Biochemist: The target is a cupin domain-containing protein from Rhodococcus: MAWSTDPAQPVSVTGDDPAPGVPSLLPAVGETRLIILTLPPDSTMAEPTFDGPGYVAEQLAHSPGLAETFEPNGMHRTPTIDYTLVLDGDVTLELDNEVTTDLHPGDLVVQNATRHAWRNRSGRTVTLAAILIGTKQEN

The starting binder is an antibody Fv: VH: EVKLLESGGGLVQPGGSLKLSCAASGFTFRIYRMNWVRQAPGKGLEWIGEILPFTDTTNYTPSLKDKFIISRDNAKNTLYLQMIKVRSEDTALYYCVRGNPGDNSFPSWGQGTLVTVSA VL: QAVVTQESALTTSPGETVTLTCRSSTGAVTTGHYANWVQEKPDHLFTGLIGGTSNRIPGVPARFSGSLIGDKAALTITGAQTEDEAIYFCALLYNDLWVFGGGTKLTVL

Modelled complex:
């Protein structure tokens, strides 16, 4: 997590880095998170020698609150508006009903609490930047 | 013009350490993947590893993972290769190679710096 | 680890078309291997030619083209020139691991 804001306080500019004090990467209503993500090749995670439990433990340690929202198939949904920018590598966005879109460096996607997965069908690690804005969850 | 200039090579004894540098110019260094590749005398090319922009994530040829540390200093436009506990088979020309964002190409190569490991 | 195999040597003549191939021990080469072609001239002067199977690097002469032919990656030189005499390496990508082939020495007589 690179940056965060707290909606209970007026937005101001300080010299303090707020990221160390934030317990969850999933923003509460009106909060924001700026997150830099790396995504290894899908085929790396499918290898027999891949340490699935170790990868999950690392994600839980480095992406608390957010990592817990992922289904076993890699799909997830959060009560957020997401601005996601592809920084490096090629990535595929998968939505419900197997609708897919291929994305390249410089591409930007806006998602409104949609269920989705980021698929790396290439042979190289991808880097994304995501801005998550906490929204009210409708029941 | 893209320029990559390796330095820090030389004679080193087995078990020693050496840190190579690559001074980069002519492009926005901080947004590029950077690679190290080596060529032993009379041999082909061996990819050592890479460092990704933005996160400094590194990937290595598995057999070399514990022998080399790739790092970068974006303020100095410099790529580094730390060699640890070198062996005679590490004698080679070491090349700094730029990777392009998103297209997985190796467009630009330095002239190499020679590392000689002798008993 | 995967093995990448190239012809050890090929001979051609000025004006001829020559094709170099690059084979993977793991099966067919696909666009997901991001085949690269690199030229080595004396003394250890390396220049990238092709990335991503077929993408010619800017400044590379149009006579160089990359493709997939059958199960292999290929570099085709259409109208070879005497200055094309060099060693040509291919590289294939396997889950963040680049593997170079052994190189093809091209002689232009």
């Amino acid at each position: 997590m690179a940056w965060s804001t707290d909606p209970a306080q007026p937005v101001s500019v300080t010299g303090d880095d707020p990221a160390p004090g934030v317990p969850s990467l999933l923003p509460a209503v009106g909060e924001t998170r700026l997150i830099i993500l790396t995504l290894p090749p899908d085929s790396t995670m499918a290898e027999p020698t891949f340490d699935g439990p170790g990868y999950v433990a690392e994600q839980l340690a480095h992406s608390p609150g957010l990592a817990e929202t992922f289904e076993p198939n890699g799909m997830h949904r959060t009560p957020t508006i997401d601005y996601t920018l592809v920084l490096d590598g090629d990535v595929t966005l998968e939505l419900d009903n197997e609708v897919t879109t291929d994305l390249h460096p410089g591409d930007l996607v806006v998602q409104n609490a949609t269920r989705h997965a980021w698929r790396n069908r290439s042979g190289r690690t991808v880097t994304l930047a995501a801005i998550l804005i906490g929204t009210k969850q409708e029941n | 013009e893209v320029k990559l200039l390796e330095s820090g090579g030389g004679l080193v004894q087995p078990g020693g350490s050496l840190k190579l540098s690559c001074a980069a110019s002519g492009f926005t260094f901080r947004i590029y993947r950077m690679n190290w590749v080596r060529q032993a005398p009379g041999k082909g090319l061996e990819w050592i590893g890479e460092i990704l922009p933005f996160t400094d994530t590194t990937n290595y040829t598995p057999s070399l993972k514990d022998k080399f540390i790739i790092s970068r200093d974006n303020a100095k436009n410099t790529l580094y290769l730390q060699m640890i506990k070198v062996r005679s088979e590490d004698t080679a020309l070491y090349y700094c190679v730029r990777g392009n964002p998103g297209d997985n190409s190796f467009p630009s190569w330095g002239q190499g710096t020679l590392v000689t490991v002798s008993a | 680890q995967a093995v990448v195999t190239q012809e050890s040597a090929l001979t051609t003549s000025p004006g001829e078309t020559v094709t170099l191939t690059c084979r993977s021990s793991t099966g067919a080469v696909t666009t997901g291997h991001y085949a690269n072609w690199v030229q080595e001239k004396p003394d250890h002067l390396f220049t990238g030619l092709i990335g991503g199977t077929s993408n010619r690097i800017p400044g590379v002469p149009a006579r160089f083209s990359g493709s997939l032919i059958g199960d292999k990656a290929a570099l085709t030189i259409t109208g070879a020139q005497t200055e094309d005499e060099a060693i040509y390496f291919c590289a294939l990508l396997y889950n963040d691991l680049w593997v170079f082939g052994g190189g093809t020495k091209l002689t232009v007589l």

Where do they meet?

Structural biologist: Mainly at the target's S122–T125 loop, with L87, D88, T38 and the P41–E47 stretch around it. VH R33 forms a salt bridge with target D88, and VL D96 hydrogen-bonds to target G123 and T125. Numbering is sequential along each chain. Every structure and effect here comes from a prediction model, with no binding measured.

Biochemist: With the starting design as incumbent, is VH N104W predicted to strengthen or weaken binding?

Structural biologist: To weaken it. In CDR-H3, N104 hydrogen-bonds to target R124 and packs against it. With tryptophan the model cannot place the binder confidently, perhaps because the ring is too bulky.

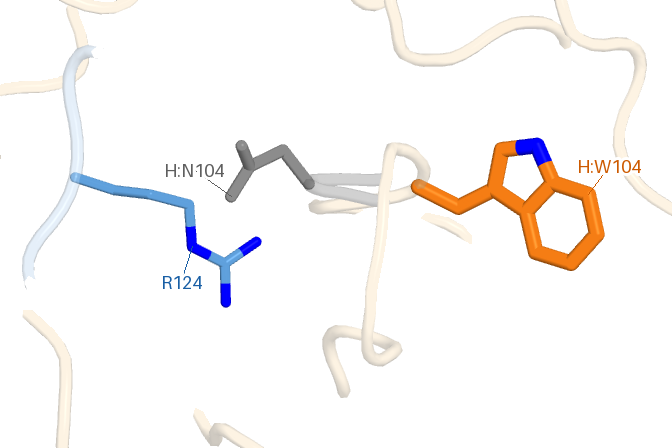
VH N104W near target R124, overlaid on the earlier pose, with the old side chain gray, the new one orange and target residues blue. The close-ups each come from a single predicted structure, whose polar contacts are dashed; the text counts only contacts that most of the models share.

Biochemist: What consequence does VL N95G have?

Structural biologist: Predicted binding becomes weaker. This CDR-L3 asparagine rests on target P41 and hydrogen-bonds to S43 and E47, while its backbone pairs with G123. The mutant has no reliable pose, plausibly because glycine lacks the amide that reaches those polar partners.

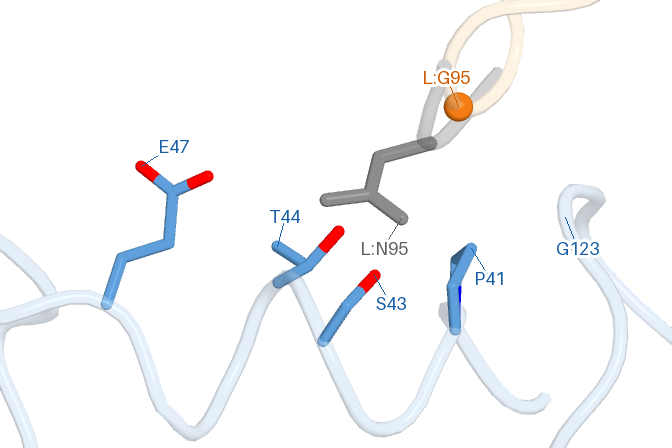
VL N95G with target P41, S43, T44, E47 and G123.

Biochemist: True or false: VL L93E with VL N95S changes binding very little.

Structural biologist: False; modelled binding deteriorates, and the pose is uncertain. L93, also in CDR-L3, lies against target G123 and R124. Glutamate puts a charge there, while serine shortens the reach of position 95. Either could be responsible.

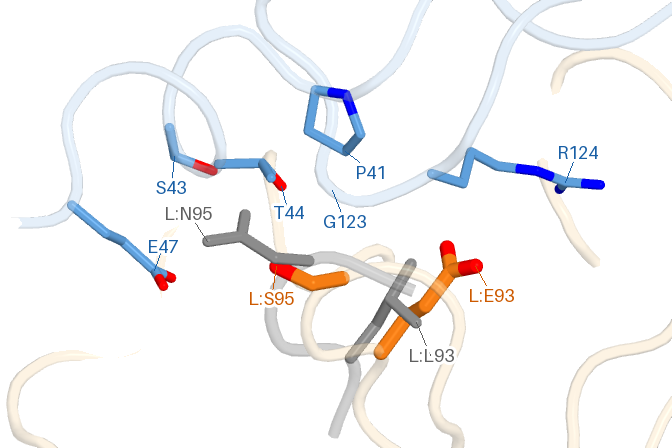
VL L93E and N95S with target P41, S43, E47, G123 and R124.

Biochemist: Before I order VL L93E alone, does it hurt binding?

Structural biologist: Yes, predicted binding suffers, again without a trustworthy pose. An acid near target R124 sounds attractive, but leucine's packing suggests a sheltered spot where a charge is costly.

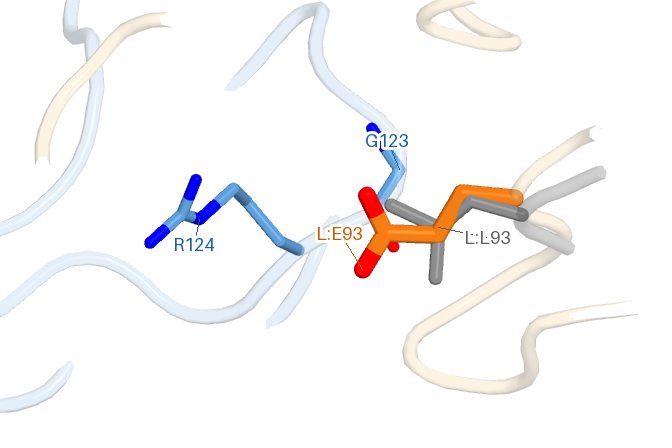
VL L93E beside target G123 and R124.

Biochemist: Does VH N104R make the binder less sticky?

Structural biologist: Yes, less sticky in the prediction, with no dependable pose. Asparagine's hydrogen-bond partner, target R124, would now face a long side chain of like charge. Crowding and repulsion are both plausible.

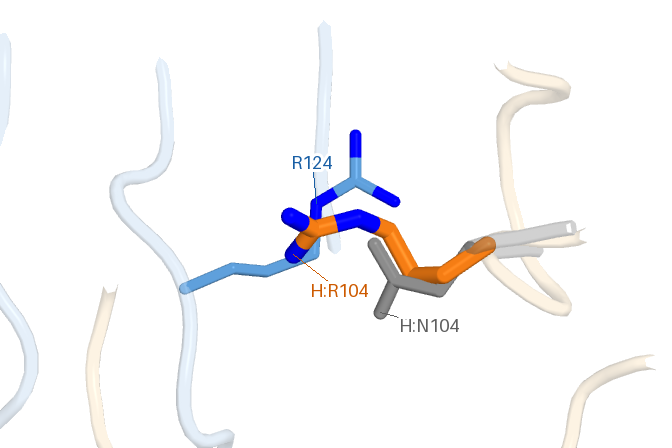
VH N104R near target R124, overlaid on the earlier pose.

Biochemist: Is VH P53S expected to strengthen or weaken binding?

Structural biologist: Neither; predicted binding stays about the same. The CDR-H2 proline packs against target D88, whereas serine only grazes it, so that contact seems to contribute little. The incumbent stays.

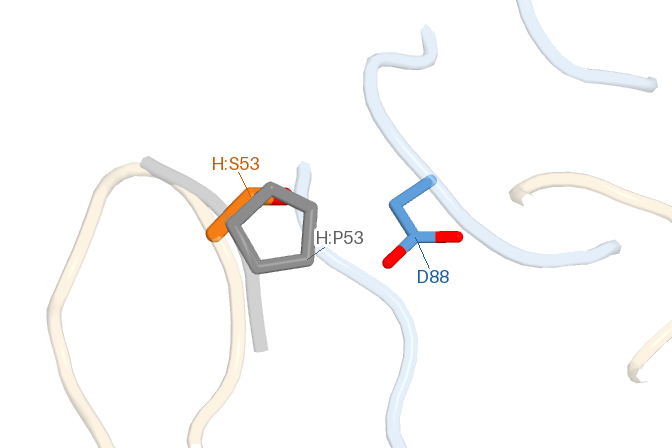
VH P53S beside target D88.

Biochemist: What does VH N104A do to binding?

Structural biologist: Predicted binding becomes stronger. Alanine gives up the hydrogen bond to target R124 but still packs against it, and the backbone of VH P101 gains a hydrogen bond to that arginine. Given the tryptophan and arginine results, I infer that a small side chain lets the loop settle around R124. This mutant becomes the incumbent.

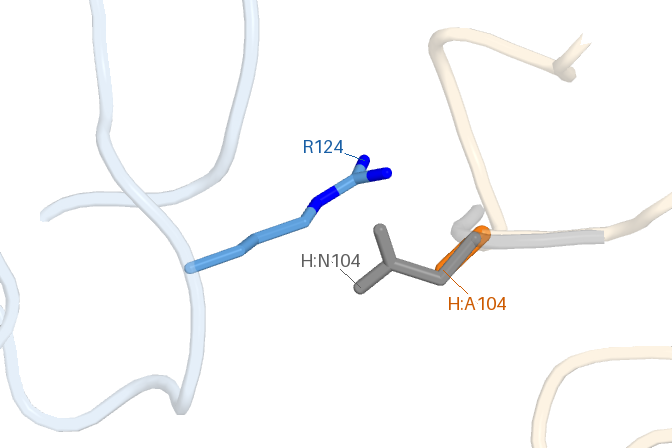
VH N104A beside target R124.

Biochemist: True or false: VH G102Q with VL Y94K makes little difference.

Structural biologist: False; computed binding improves. In CDR-H3, G102 only brushes target D90 and R124, while glutamine reaches over to pack on P105. In CDR-L3, position 94 skims target G123 as either residue. Elsewhere, VL G32 gains a backbone hydrogen bond with target G123, VL Y34 packs against R124, and VL N95 against S43. Neither mutation can be credited separately, and both join the incumbent.

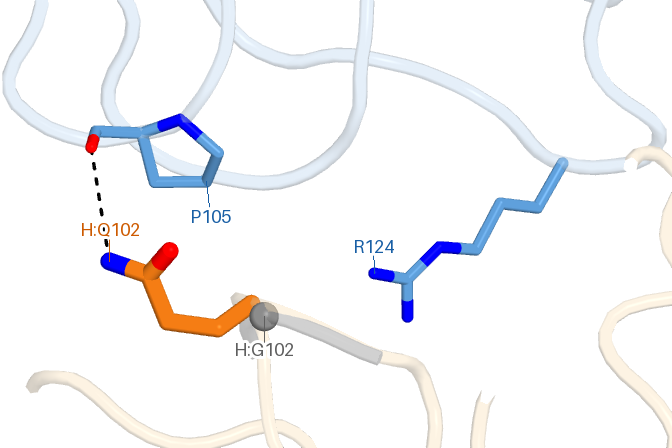
VH G102Q with target P105 and R124.

Biochemist: Would ordering VH L52R with VH F54Y cost me binding?

Structural biologist: Yes, modelled binding suffers. In CDR-H2, arginine keeps leucine's contact with target T125, but tyrosine retains only L87 where phenylalanine also meets T127. VL Y34 gains contact with target D90, yet VH T55 leaves T38, and R124 loses its packing with VH R33 and its hydrogen bond to the VH N100 backbone. The binder seems to shift, though the pair doesn't reveal which mutation moves it.

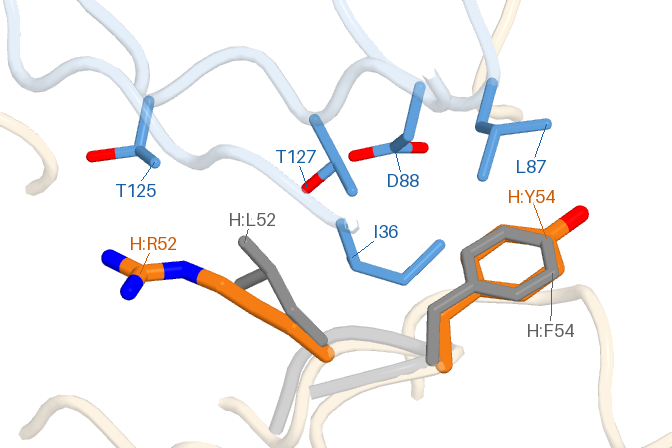
VH L52R and F54Y with target I36, L87, D88, T125 and T127.

Biochemist: Is the VH D103L mutant less sticky?

Structural biologist: Yes, much less in the model. This CDR-H3 aspartate hardly contacts target R124, and leucine only grazes D90 and R124, though VH A104 loses its packing on that arginine. So few direct contacts don't explain the size of the drop. Aspartate may shape the loop or offset nearby positive charge.

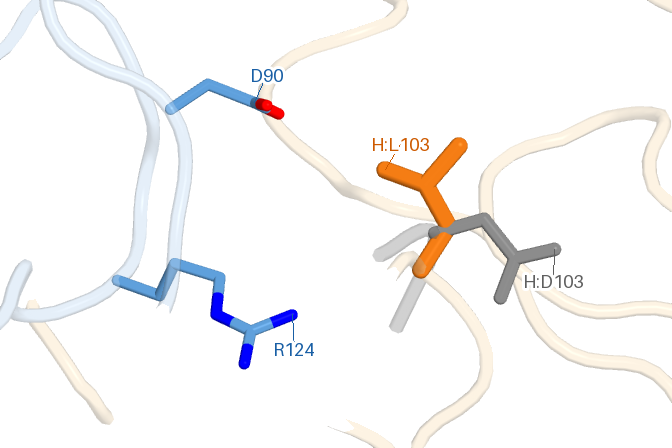
VH D103L near target D90 and R124.

Biochemist: Is VH L52R by itself predicted to strengthen or weaken binding?

Structural biologist: To weaken it greatly, leaving no credible pose. Leucine's compact, nonpolar surface probably suits target T125 better than a long, charged chain does. The drop is milder alongside VH F54Y, for reasons the contacts don't show.

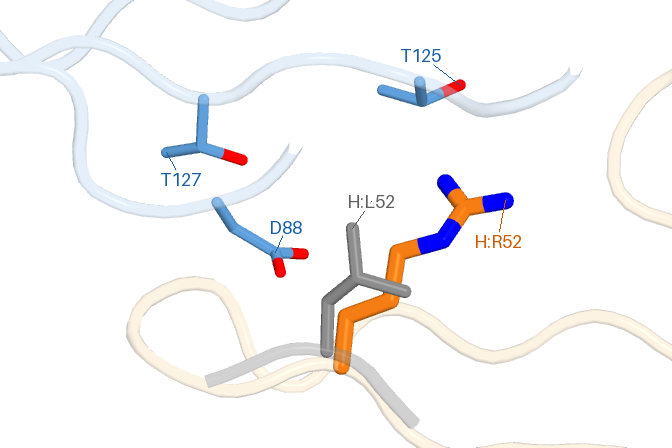
VH L52R with target D88, T125 and T127.

Biochemist: What follows from VH L52F?

Structural biologist: Predicted binding becomes far weaker, and the pose is unresolved. Phenylalanine is nonpolar too, so hydrophobicity appears insufficient. The space against target T125 probably selects for leucine's size and shape.

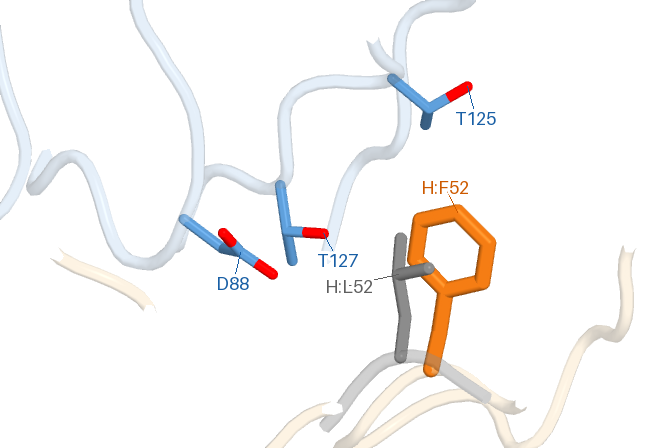
VH L52F with target D88, T125 and T127.

Biochemist: True or false: VH R33L with VH L52F leaves binding nearly unchanged.

Structural biologist: False; computed binding deteriorates sharply, with no reliable pose. In CDR-H1, R33 sits near the like charge of target R124, but it also forms the D88 salt bridge and hydrogen-bonds to the T125 backbone. Leucine can do neither. Still, L52F is very damaging alone, so R33's share is unknown.

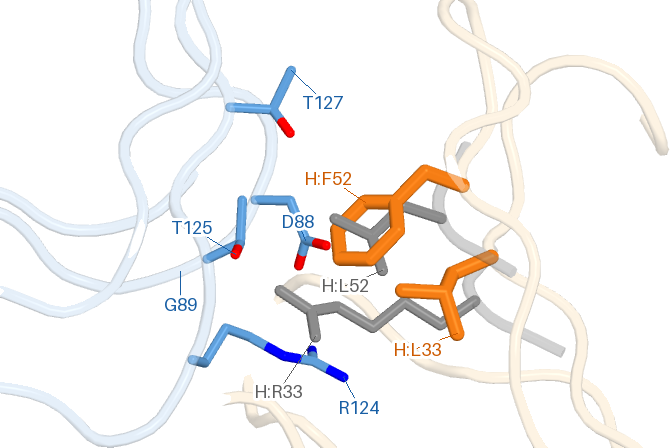
VH R33L and L52F with target D88, G89, R124, T125 and T127.

Biochemist: If I order VH T57K with VL D96G, does binding suffer?

Structural biologist: Yes, badly in the prediction, and the binder's placement is uncertain. T57, in CDR-H2, only skims target T38. D96, in CDR-L3, packs against target P41, R124 and T125, and hydrogen-bonds to the G123 backbone and to both backbone and side chain of T125. I suspect the missing aspartate, but neither mutation is isolated.

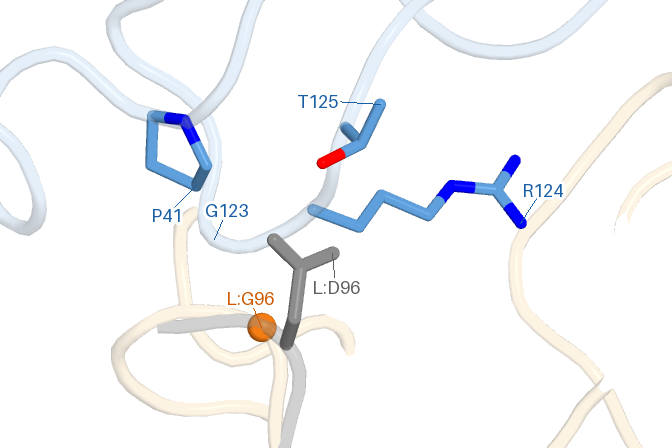
VL D96G with target P41, G123, R124 and T125, overlaid on the earlier pose.

Biochemist: Does VH P101G reduce stickiness?

Structural biologist: No, it is predicted to be about equally sticky. Glycine loses this CDR-H3 proline's packing on target D88 but keeps the backbone hydrogen bonds to G89 and R124, which may matter more. VH Q102 gains contact with target H104, while VL G32 loses its bond to G123 and VL Y34 its packing on R124. The incumbent keeps proline.

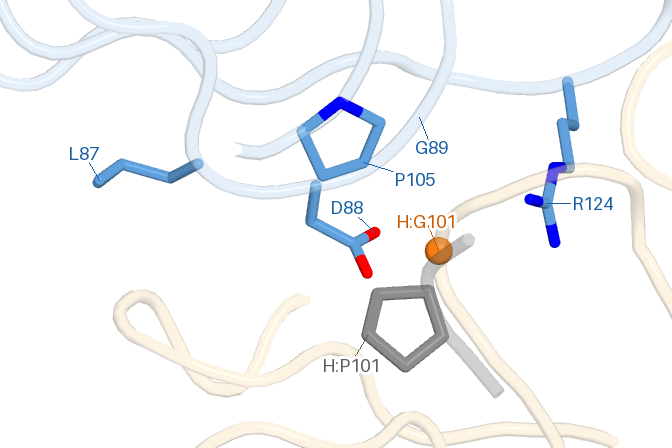
VH P101G with target L87, D88, G89, P105 and R124.

Biochemist: Is VH F54E with VH D103N predicted to strengthen or weaken binding?

Structural biologist: To weaken it greatly, with no convincing pose. Glutamate brings charge to where phenylalanine covers target L87 and T127, and asparagine removes the charge at the fringe of R124. The latter echoes D103L, but either mutation could account for the loss.

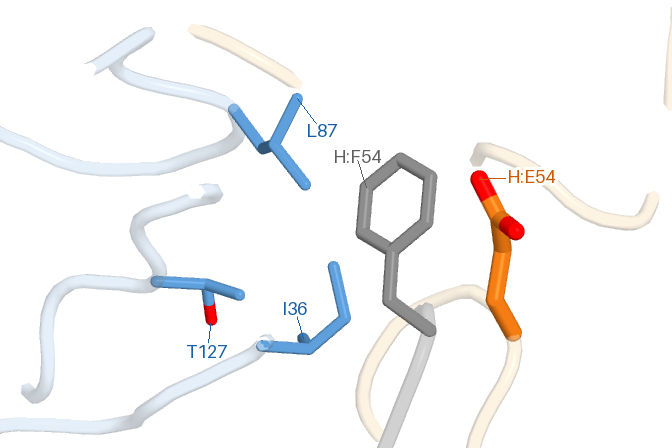
VH F54E with target I36, L87 and T127, overlaid on the earlier pose.

Biochemist: What consequence does VL L93V have?

Structural biologist: Modelled binding becomes stronger. Leucine packs against target G123 and R124, valine only against G123. Losing a contact doesn't itself explain a gain, but a shorter side chain that stays nonpolar, unlike glutamate, may leave R124 more room. This mutant becomes the incumbent.

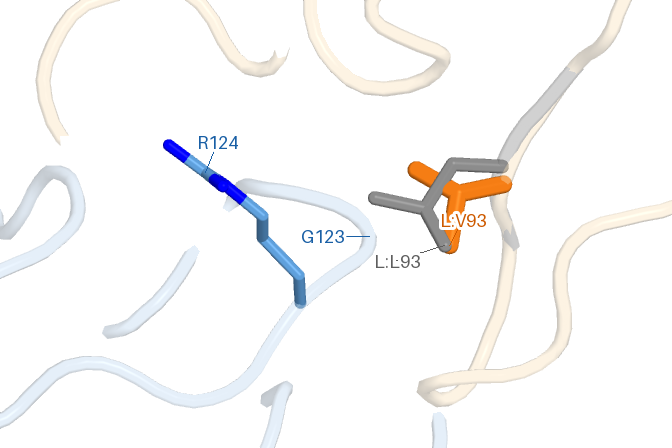
VL L93V beside target G123 and R124.

Biochemist: Which design is best overall?

Structural biologist: That one, carrying VH G102Q and N104A with VL L93V and Y94K. It has a confidently modelled interface and is predicted to bind far better than the start: VH: EVKLLESGGGLVQPGGSLKLSCAASGFTFRIYRMNWVRQAPGKGLEWIGEILPFTDTTNYTPSLKDKFIISRDNAKNTLYLQMIKVRSEDTALYYCVRGNPQDASFPSWGQGTLVTVSA VL: QAVVTQESALTTSPGETVTLTCRSSTGAVTTGHYANWVQEKPDHLFTGLIGGTSNRIPGVPARFSGSLIGDKAALTITGAQTEDEAIYFCALVKNDLWVFGGGTKLTVL

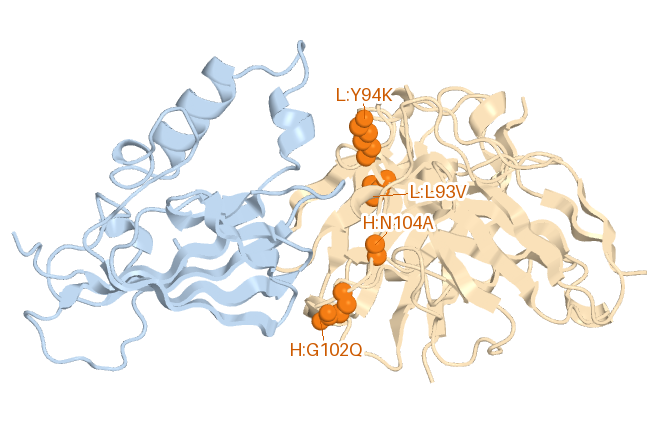
The final complex, with the target pale blue, the binder pale orange and side chains that differ from the start as orange spheres.

Biochemist: So what does this target want from a binder?

Structural biologist: The predictions favor a close, uncrowded fit around target G123, R124 and T125. That means small nonpolar side chains, alanine at VH 104 and valine at VL 93, with the backbone of VH 100 and 101 bonding to R124. They favor keeping leucine at VH 52, aspartate at VH 103, and asparagine at VL 95 for target S43, T44 and E47.

VH R33 against target D88, VH F54 against L87 and VL D96 against T125 also look worth keeping, although none is mutated alone. VH Q102 and VL K94 are favored as a pair, while VH 53 tolerates serine and VH 101 glycine. The predictions argue against bulk at VH 52 and 104, arginine at either, an acid at VL 93, stripping the side chain from VL 95, and leucine in place of the VH 103 aspartate.